Biochemist: A tryptophan sits on a helix of our target, a SnoaL-like domain-containing protein, among hydrophobic side chains that a nanobody could reach.

The target sequence is: MRDKAREPEDLTRLFVERSNAGDAEGVAELYEPDAVMAYPPGETTVGRPAIRALWEEVLSHNPRFEPEPPLPTLISGDIALTATPPKDGTRARAQVARRQPDGTWLRLLDQPEFRPPE

The starting nanobody is: QVQLVETGGGLVQPGGSLRLSCTASGFTVSDYNMNWVRQAPGKGLEWLSSILVIMSIILYADSVKGRFTISRDNAKNTLYLQMNSLQPDDTAVYFCAKSDKIVPGGDFDYWGQGTQVTVSS

Predicted starting complex, target first:
Amino acid sequence: MRDKAREPEDLTRLFVERSNAGDAEGVAELYEPDAVMAYPPGETTVGRPAIRALWEEVLSHNPRFEPEPPLPTLISGDIALTATPPKDGTRARAQVARRQPDGTWLRLLDQPEFRPPE
Amino acid sequence: QVQLVETGGGLVQPGGSLRLSCTASGFTVSDYNMNWVRQAPGKGLEWLSSILVIMSIILYADSVKGRFTISRDNAKNTLYLQMNSLQPDDTAVYFCAKSDKIVPGGDFDYWGQGTQVTVSS
């Protein structure tokens, strides 16, 4: 069985670990069933099956992800905001996570790259 | 009007290096998945590398991994391919391509005219 996120920051670490293992199913399991990802630009990818398909396609090419030191997590009740600062020409990323009934965390909103308005 | 213009091709000896450039007009390169592909004489198109919009993920085909490096300069609206350790079977016309698709190897919206790379003694 895959480890679950006990803290919101675990989601970022598990994303990197599972992506480097080529585990698209495990990456998708970090998202709530109805999660929304702000991708492609100007559109959205909605739901775990669609998010799984996106990561399955990307990971089939064996990209390498490095550990990402997060910005401090903001928590209010059962909602957390996790963020990663810009690095080497990338833009900031952020996710909203929600505490589940079993006390673990899943992503419900994912902004994988903030873009300037056109 | 969308245009992609590749430059930097030429004749090199085996083991040599070249840096290809692809200057875009009519769109912003950082807003789309950008790709390098090539076509060797008498062969079909071969996908080489991409920079994806999502997380700026960089992908390489196994045939070029470790030898080629894709990059972009957003201020110049230009995509680059640094090619090292070139061998005769790298001889091809090299194209840059823009796509809306998540994955490499799919249909591309626009292509450049290509730039010839010839690796021979």

Structural biologist: That is target Trp55, met by the binder's CDR2. All structures and binding changes here are computed predictions, not observations. Numbering runs sequentially along each chain, without an antibody scheme. Each candidate is made from the best design so far, the reference.

Biochemist: Take binder edits Ser30Ala and Ser56Arg. Ser30 grazes target Arg91 and Arg115, and Ser56 grazes Thr90 and Glu113. What would you expect?

Structural biologist: Expect weaker binding. Ala30 still grazes target Arg91. Arg56 rests on target Thr90 and forms a salt bridge with Glu113, but approaches the positive Arg91, while binder Met55 leaves target Trp55. Repulsion and lost packing may outweigh the bridge.

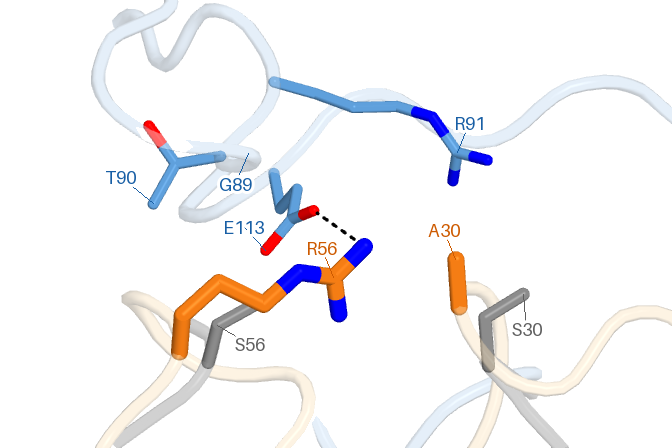
Ser56Arg and Ser30Ala near target Arg91 and Glu113, with old side chains gray, new ones orange and target residues blue. Only one of the repeated predictions is pictured each time, with dashes for its possible hydrogen bonds; the text counts only contacts that most of the models share.

Biochemist: Binder Asp31 forms a salt bridge with target Arg115, and Val53 lies against target Tyr39 and Pro41. How do Asp31Ser and Val53Ala affect the bound state?

Structural biologist: It is predicted to be stabilised, so this becomes the reference. Ser31 gives up the bridge, while Ala53 keeps target Pro41 and hydrogen-bonds to Arg115 through its backbone. Binder Met55 gains target Pro112. Smaller side chains may let CDR2 settle closer, though neither edit is isolated.

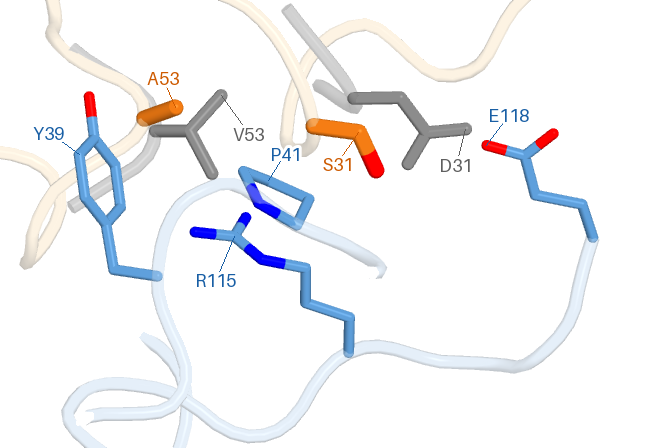
Val53Ala and Asp31Ser near target Tyr39, Pro41 and Arg115.

Biochemist: Binder Ser56 now hydrogen-bonds to target Glu113 through backbone and side chain, and Ile58 skims target Pro63. Is Ser56Phe with Ile58Leu beneficial, detrimental or neutral?

Structural biologist: Detrimental, by prediction. Leu58 skims the same proline. Phe56 leans on target Thr90 without the bonds to Glu113, probably a poor exchange.

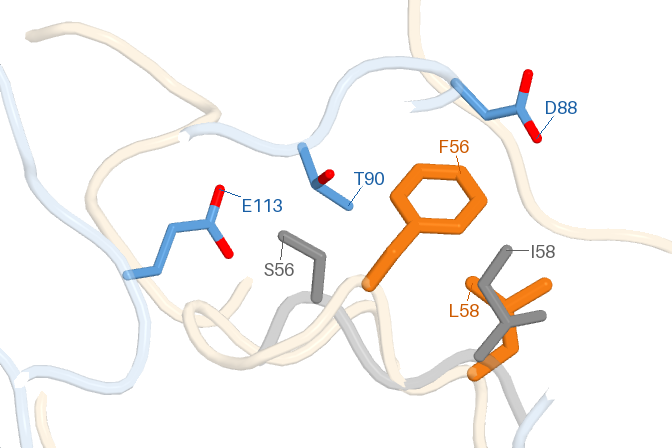
Ser56Phe and Ile58Leu, with target Asp88, Thr90 and Glu113.

Biochemist: Binder Ile54 nestles against target Tyr39, Trp55 and Pro112, and Ile102 against target Glu57 and Val58. After Ile54Val and Ile102Tyr, how well does it bind?

Structural biologist: Far less well, the prediction says. No reliable pose emerges, so contacts cannot explain it. Valine might underfill the hydrophobic patch, or tyrosine crowd the helix.

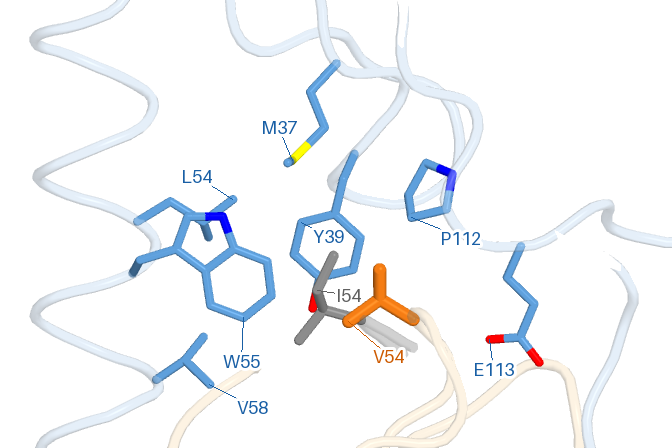
Ile54Val among target Tyr39, Trp55 and Pro112.

Biochemist: Binder Ser31 brushes target Pro41 and Arg115, and Val103's backbone hydrogen-bonds to target His61. A colleague wonders how Ser31Asp with Val103Gly compares with the reference. Your opinion?

Structural biologist: It is predicted to bind more poorly. Asp31 regains the bridge to target Arg115 but sits near the negative Glu118, and Gly103 has no lasting contact. Repulsion or a looser CDR3 could be responsible.

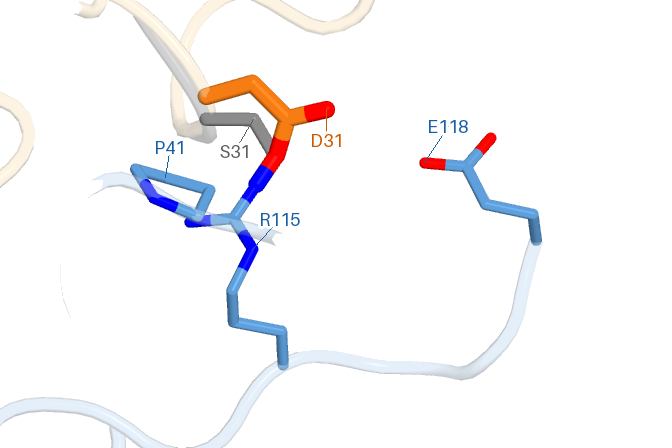
Ser31Asp near target Pro41, Arg115 and Glu118.

Biochemist: Binder Leu52 and Ile102 both touch target Val58, the latter also Glu57. What would you expect from Leu52Glu with Ile102Leu?

Structural biologist: Expect much weaker binding. The binder cannot be placed with confidence, so I can only suggest that a charge beside a hydrophobic valine is costly.

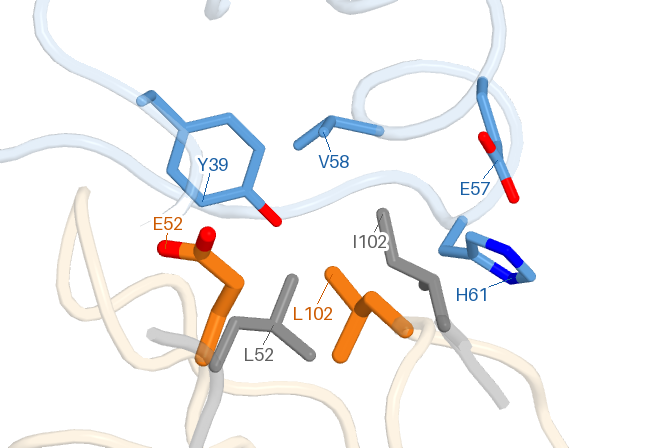
Ile102Leu and Leu52Glu laid onto the earlier design's pose, near target Tyr39, Glu57 and Val58.

Biochemist: Binder Leu59 and Pro104 both rest on target His61, and Leu59 also on Pro63. What do Leu59His and Pro104Ser do to the bound state?

Structural biologist: It is greatly destabilised in the model. Ser104 hydrogen-bonds to target His61, but His59 loses Pro63. Binder Ile54 also loses target Pro112, and binder Ile57 loses target Trp55. A polar bond seems not to replace nonpolar packing here.

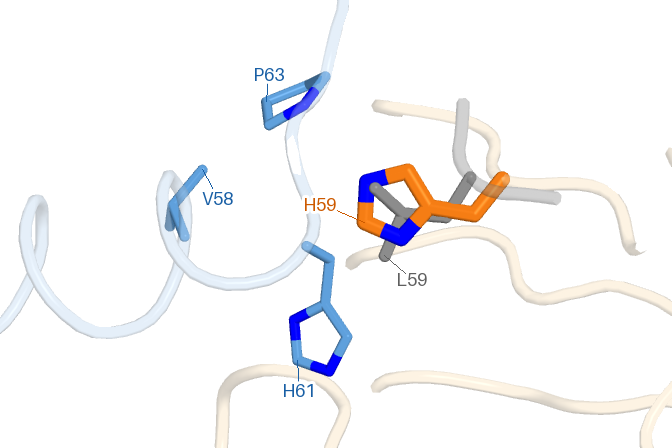
Leu59His near target Val58, His61 and Pro63.

Biochemist: Choose a label for Ile54Leu alone: beneficial, detrimental or neutral. The isoleucine touches target Tyr39, Trp55 and Pro112.

Structural biologist: Beneficial, as computed, and it is carried forward. The leucine keeps those partners, adds the target's own Leu54, and makes a backbone hydrogen bond to Glu113. Binder Met55 pairs backbones with target Pro112, and framework Trp47 and Lys65 reach target His61. Moving the branch away from the backbone probably improves the fit at unchanged size.

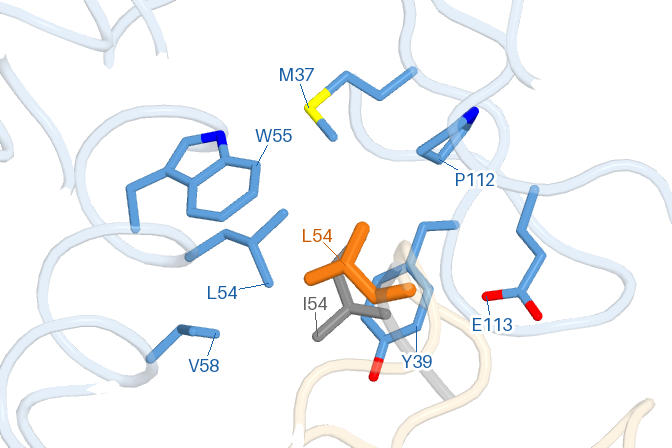
Ile54Leu among target Tyr39, Leu54, Trp55 and Pro112.

Biochemist: In CDR1, Tyr32 lies on target Pro41 and Asn33 hydrogen-bonds to target Tyr39. How well does the candidate with Tyr32Trp and Asn33Asp bind?

Structural biologist: Better than before, by prediction, making it the reference. Trp32 stays on target Pro41, and Asp33 both bonds to and packs against Tyr39. A broader ring may cover proline better, and a carboxylate is a good acceptor for tyrosine's hydroxyl, but the credit cannot be divided.

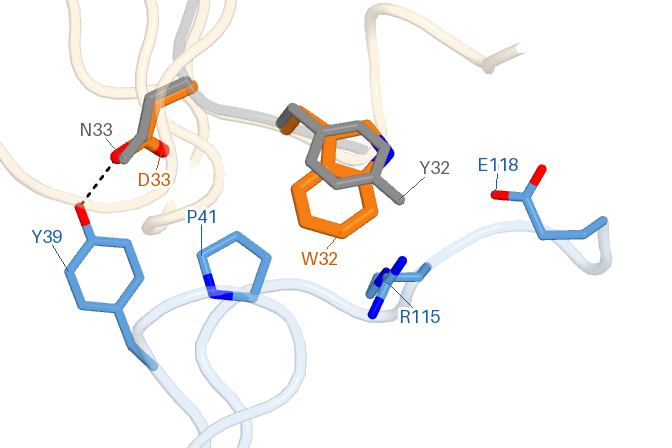
Asn33Asp and Tyr32Trp near target Tyr39 and Pro41.

Biochemist: Binder Ala53 touches target Pro41, while Ser56 touches target Thr90 and bonds to Glu113. What should I tell my colleague about Ala53Gly with Ser56Arg?

Structural biologist: That predicted binding is poorer. Gly53 loses the proline, and Arg56 trades target Glu113 for a bond to the backbone of Asp88. Binder Met55 loses its hold on target Pro112. Again, a large residue at 56 may unseat the loop.

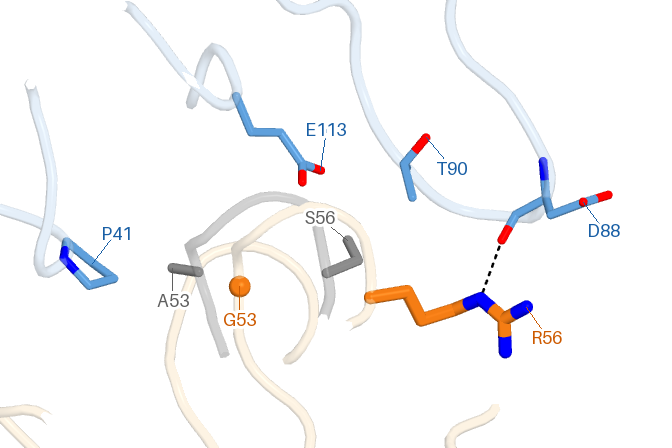
Ser56Arg and Ala53Gly near target Pro41, Asp88 and Glu113.

Biochemist: Binder Ser30 hydrogen-bonds to target Arg91, and Ile57 sits among target Trp55, Val58, Pro63 and Phe65. What do you expect of Ser30Ile with Ile57Phe?

Structural biologist: Expect far weaker binding. Ile30 swaps the hydrogen bond for packing on target Arg91 and Pro116. Phe57 keeps the same neighbours, but binder Lys65 loses target His61. The contacts hardly explain so large a drop, though the ring may be too bulky.

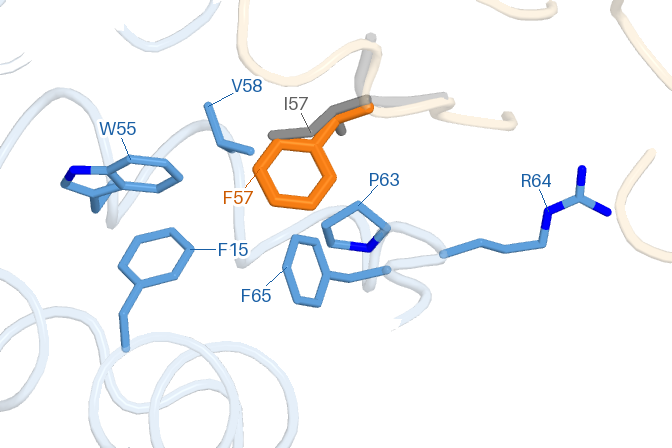
Ile57Phe among target Trp55, Val58, Pro63 and Phe65.

Biochemist: Binder Thr28 just reaches target Glu118, and Asp33 holds target Tyr39. How would you characterise the bound state after Thr28Lys and Asp33Phe?

Structural biologist: As strongly destabilised in the prediction, with no trustworthy pose to inspect. Phenylalanine cannot reproduce the hydrogen bond to the tyrosine, which is a plausible cause.

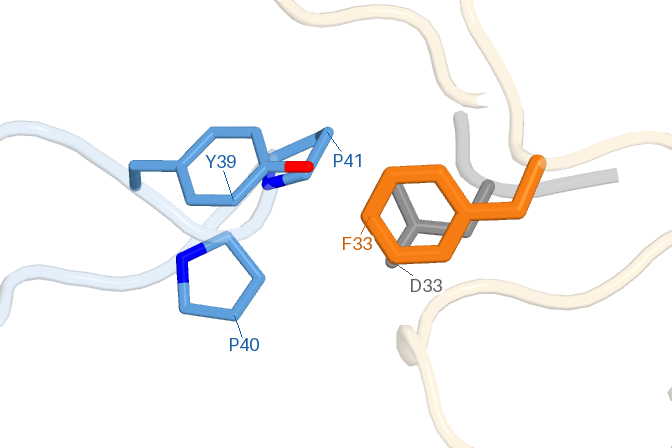
Asp33Phe near target Tyr39, Pro40 and Pro41.

Biochemist: Which label fits Asp33His with Ile58Lys? The aspartate bonds to target Tyr39, and the isoleucine skims target Pro63.

Structural biologist: Severely detrimental, as modelled. Lys58 still skims the proline, but His33 finds no stable partner, and binder Ser31 and Trp32 lose target Arg115 and Pro41. That suggests Asp33 anchors CDR1.

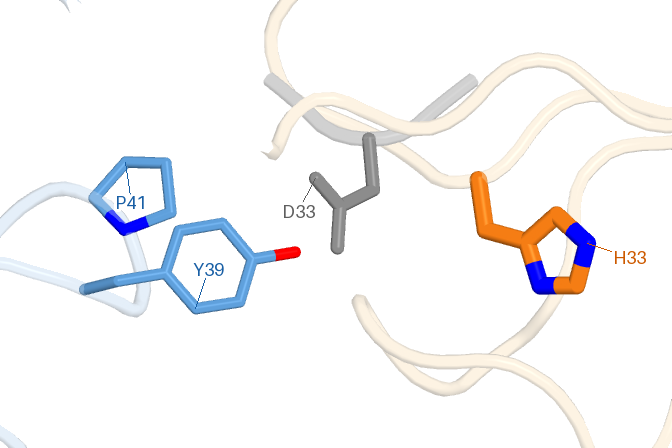
Asp33His near target Tyr39 and Pro41.

Biochemist: Binder Ser31 now rests on target Arg115, with Ile58 still at the edge of target Pro63. How is binding after Ser31Arg and Ile58Ala?

Structural biologist: Predicted to be about as good as before, so the reference stays. Arg31 bridges to target Glu118 and bonds to the backbone of Pro116, while Ala58 remains peripheral. The new bonds may only repay the cost of desolvating and ordering an arginine.

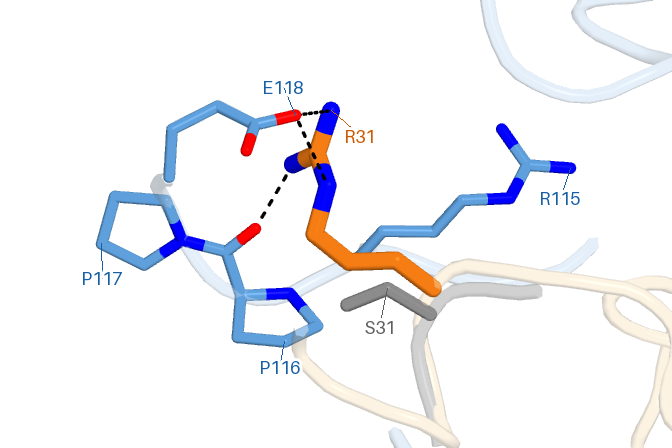
Ser31Arg near target Arg115, Pro116 and Glu118.

Biochemist: My colleague also asks about Asp33Met with Asp100Gln. Binder Asp33 holds target Tyr39, and Asp100 lies near the like charge of target Glu43. Your view?

Structural biologist: Predicted binding is far poorer. The repulsion goes, but neither new residue keeps a contact, and binder Ser31 and Trp32 again lose theirs. Losing the bond to target Tyr39 is the likely common cause.

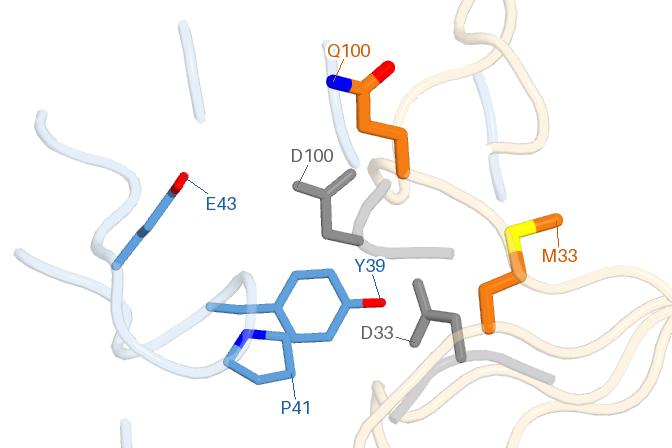
Asp33Met and Asp100Gln near target Tyr39, Pro41 and Glu43.

Biochemist: Binder Ser31 rests on target Arg115, and Leu52 now only brushes target Tyr39, Val58 and Glu113. What would you expect from Ser31Asp with Leu52Arg?

Structural biologist: Expect much weaker binding. There is no dependable pose to explain it. Either charge at 52 accompanies a large loss, suggesting it should stay nonpolar, though each comes with another edit.

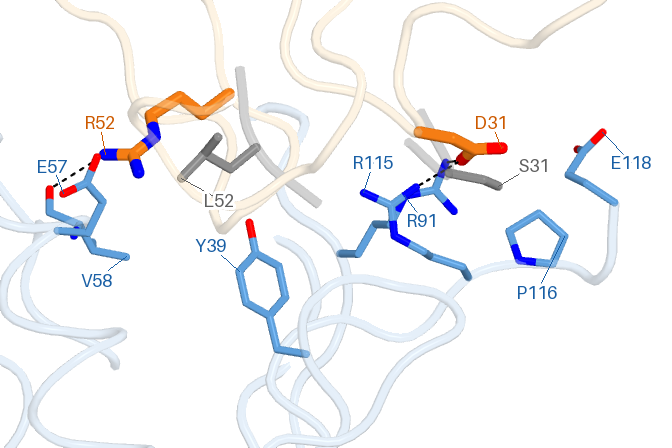
Ser31Asp and Leu52Arg near target Tyr39, Val58 and Arg115.

Biochemist: Which design is best overall?

Structural biologist: The one carrying Asp31Ser, Tyr32Trp, Asn33Asp, Val53Ala and Ile54Leu. It is predicted to bind far better than the start, with a confidently modelled interface.

Its sequence is: QVQLVETGGGLVQPGGSLRLSCTASGFTVSSWDMNWVRQAPGKGLEWLSSILALMSIILYADSVKGRFTISRDNAKNTLYLQMNSLQPDDTAVYFCAKSDKIVPGGDFDYWGQGTQVTVSS

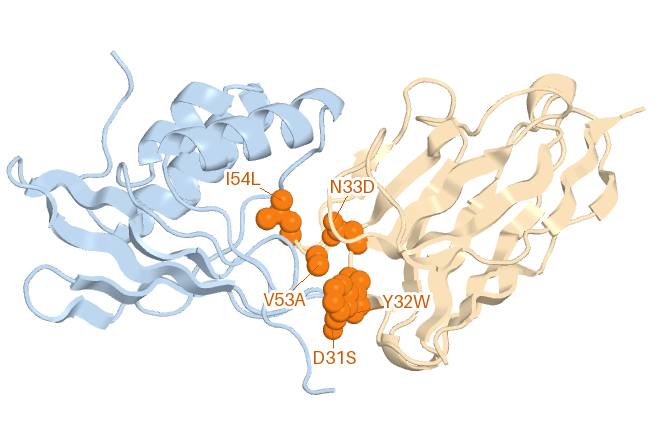
The final complex, with the target pale blue, the binder pale orange and side chains that differ from the start as orange spheres.

Biochemist: So what does this target want from a binder?

Structural biologist: The predictions favor a hydrophobic CDR2 around target Trp55. Binder Leu54 meets that ring, Tyr39 and Pro112; binder Met55 reaches target Phe15 and Phe65; and binder Ile57 fits against target Val58 and Pro63. Small residues go beside them, alanine at 53 and serine at 56, the latter bonding to target Glu113.

In CDR1 they favor an aromatic at 32 over target Pro41 and a short hydrogen-bond acceptor at 33 for target Tyr39. Nonpolar binder Leu59 and Pro104 cover target His61, and Ile102 lies along the helix.

Avoid charge at binder position 52, bulk at 56 or 57, and large replacements at 33, remembering that these lessons come from paired edits. Added salt bridges at the rim bring no predicted gain in these candidates.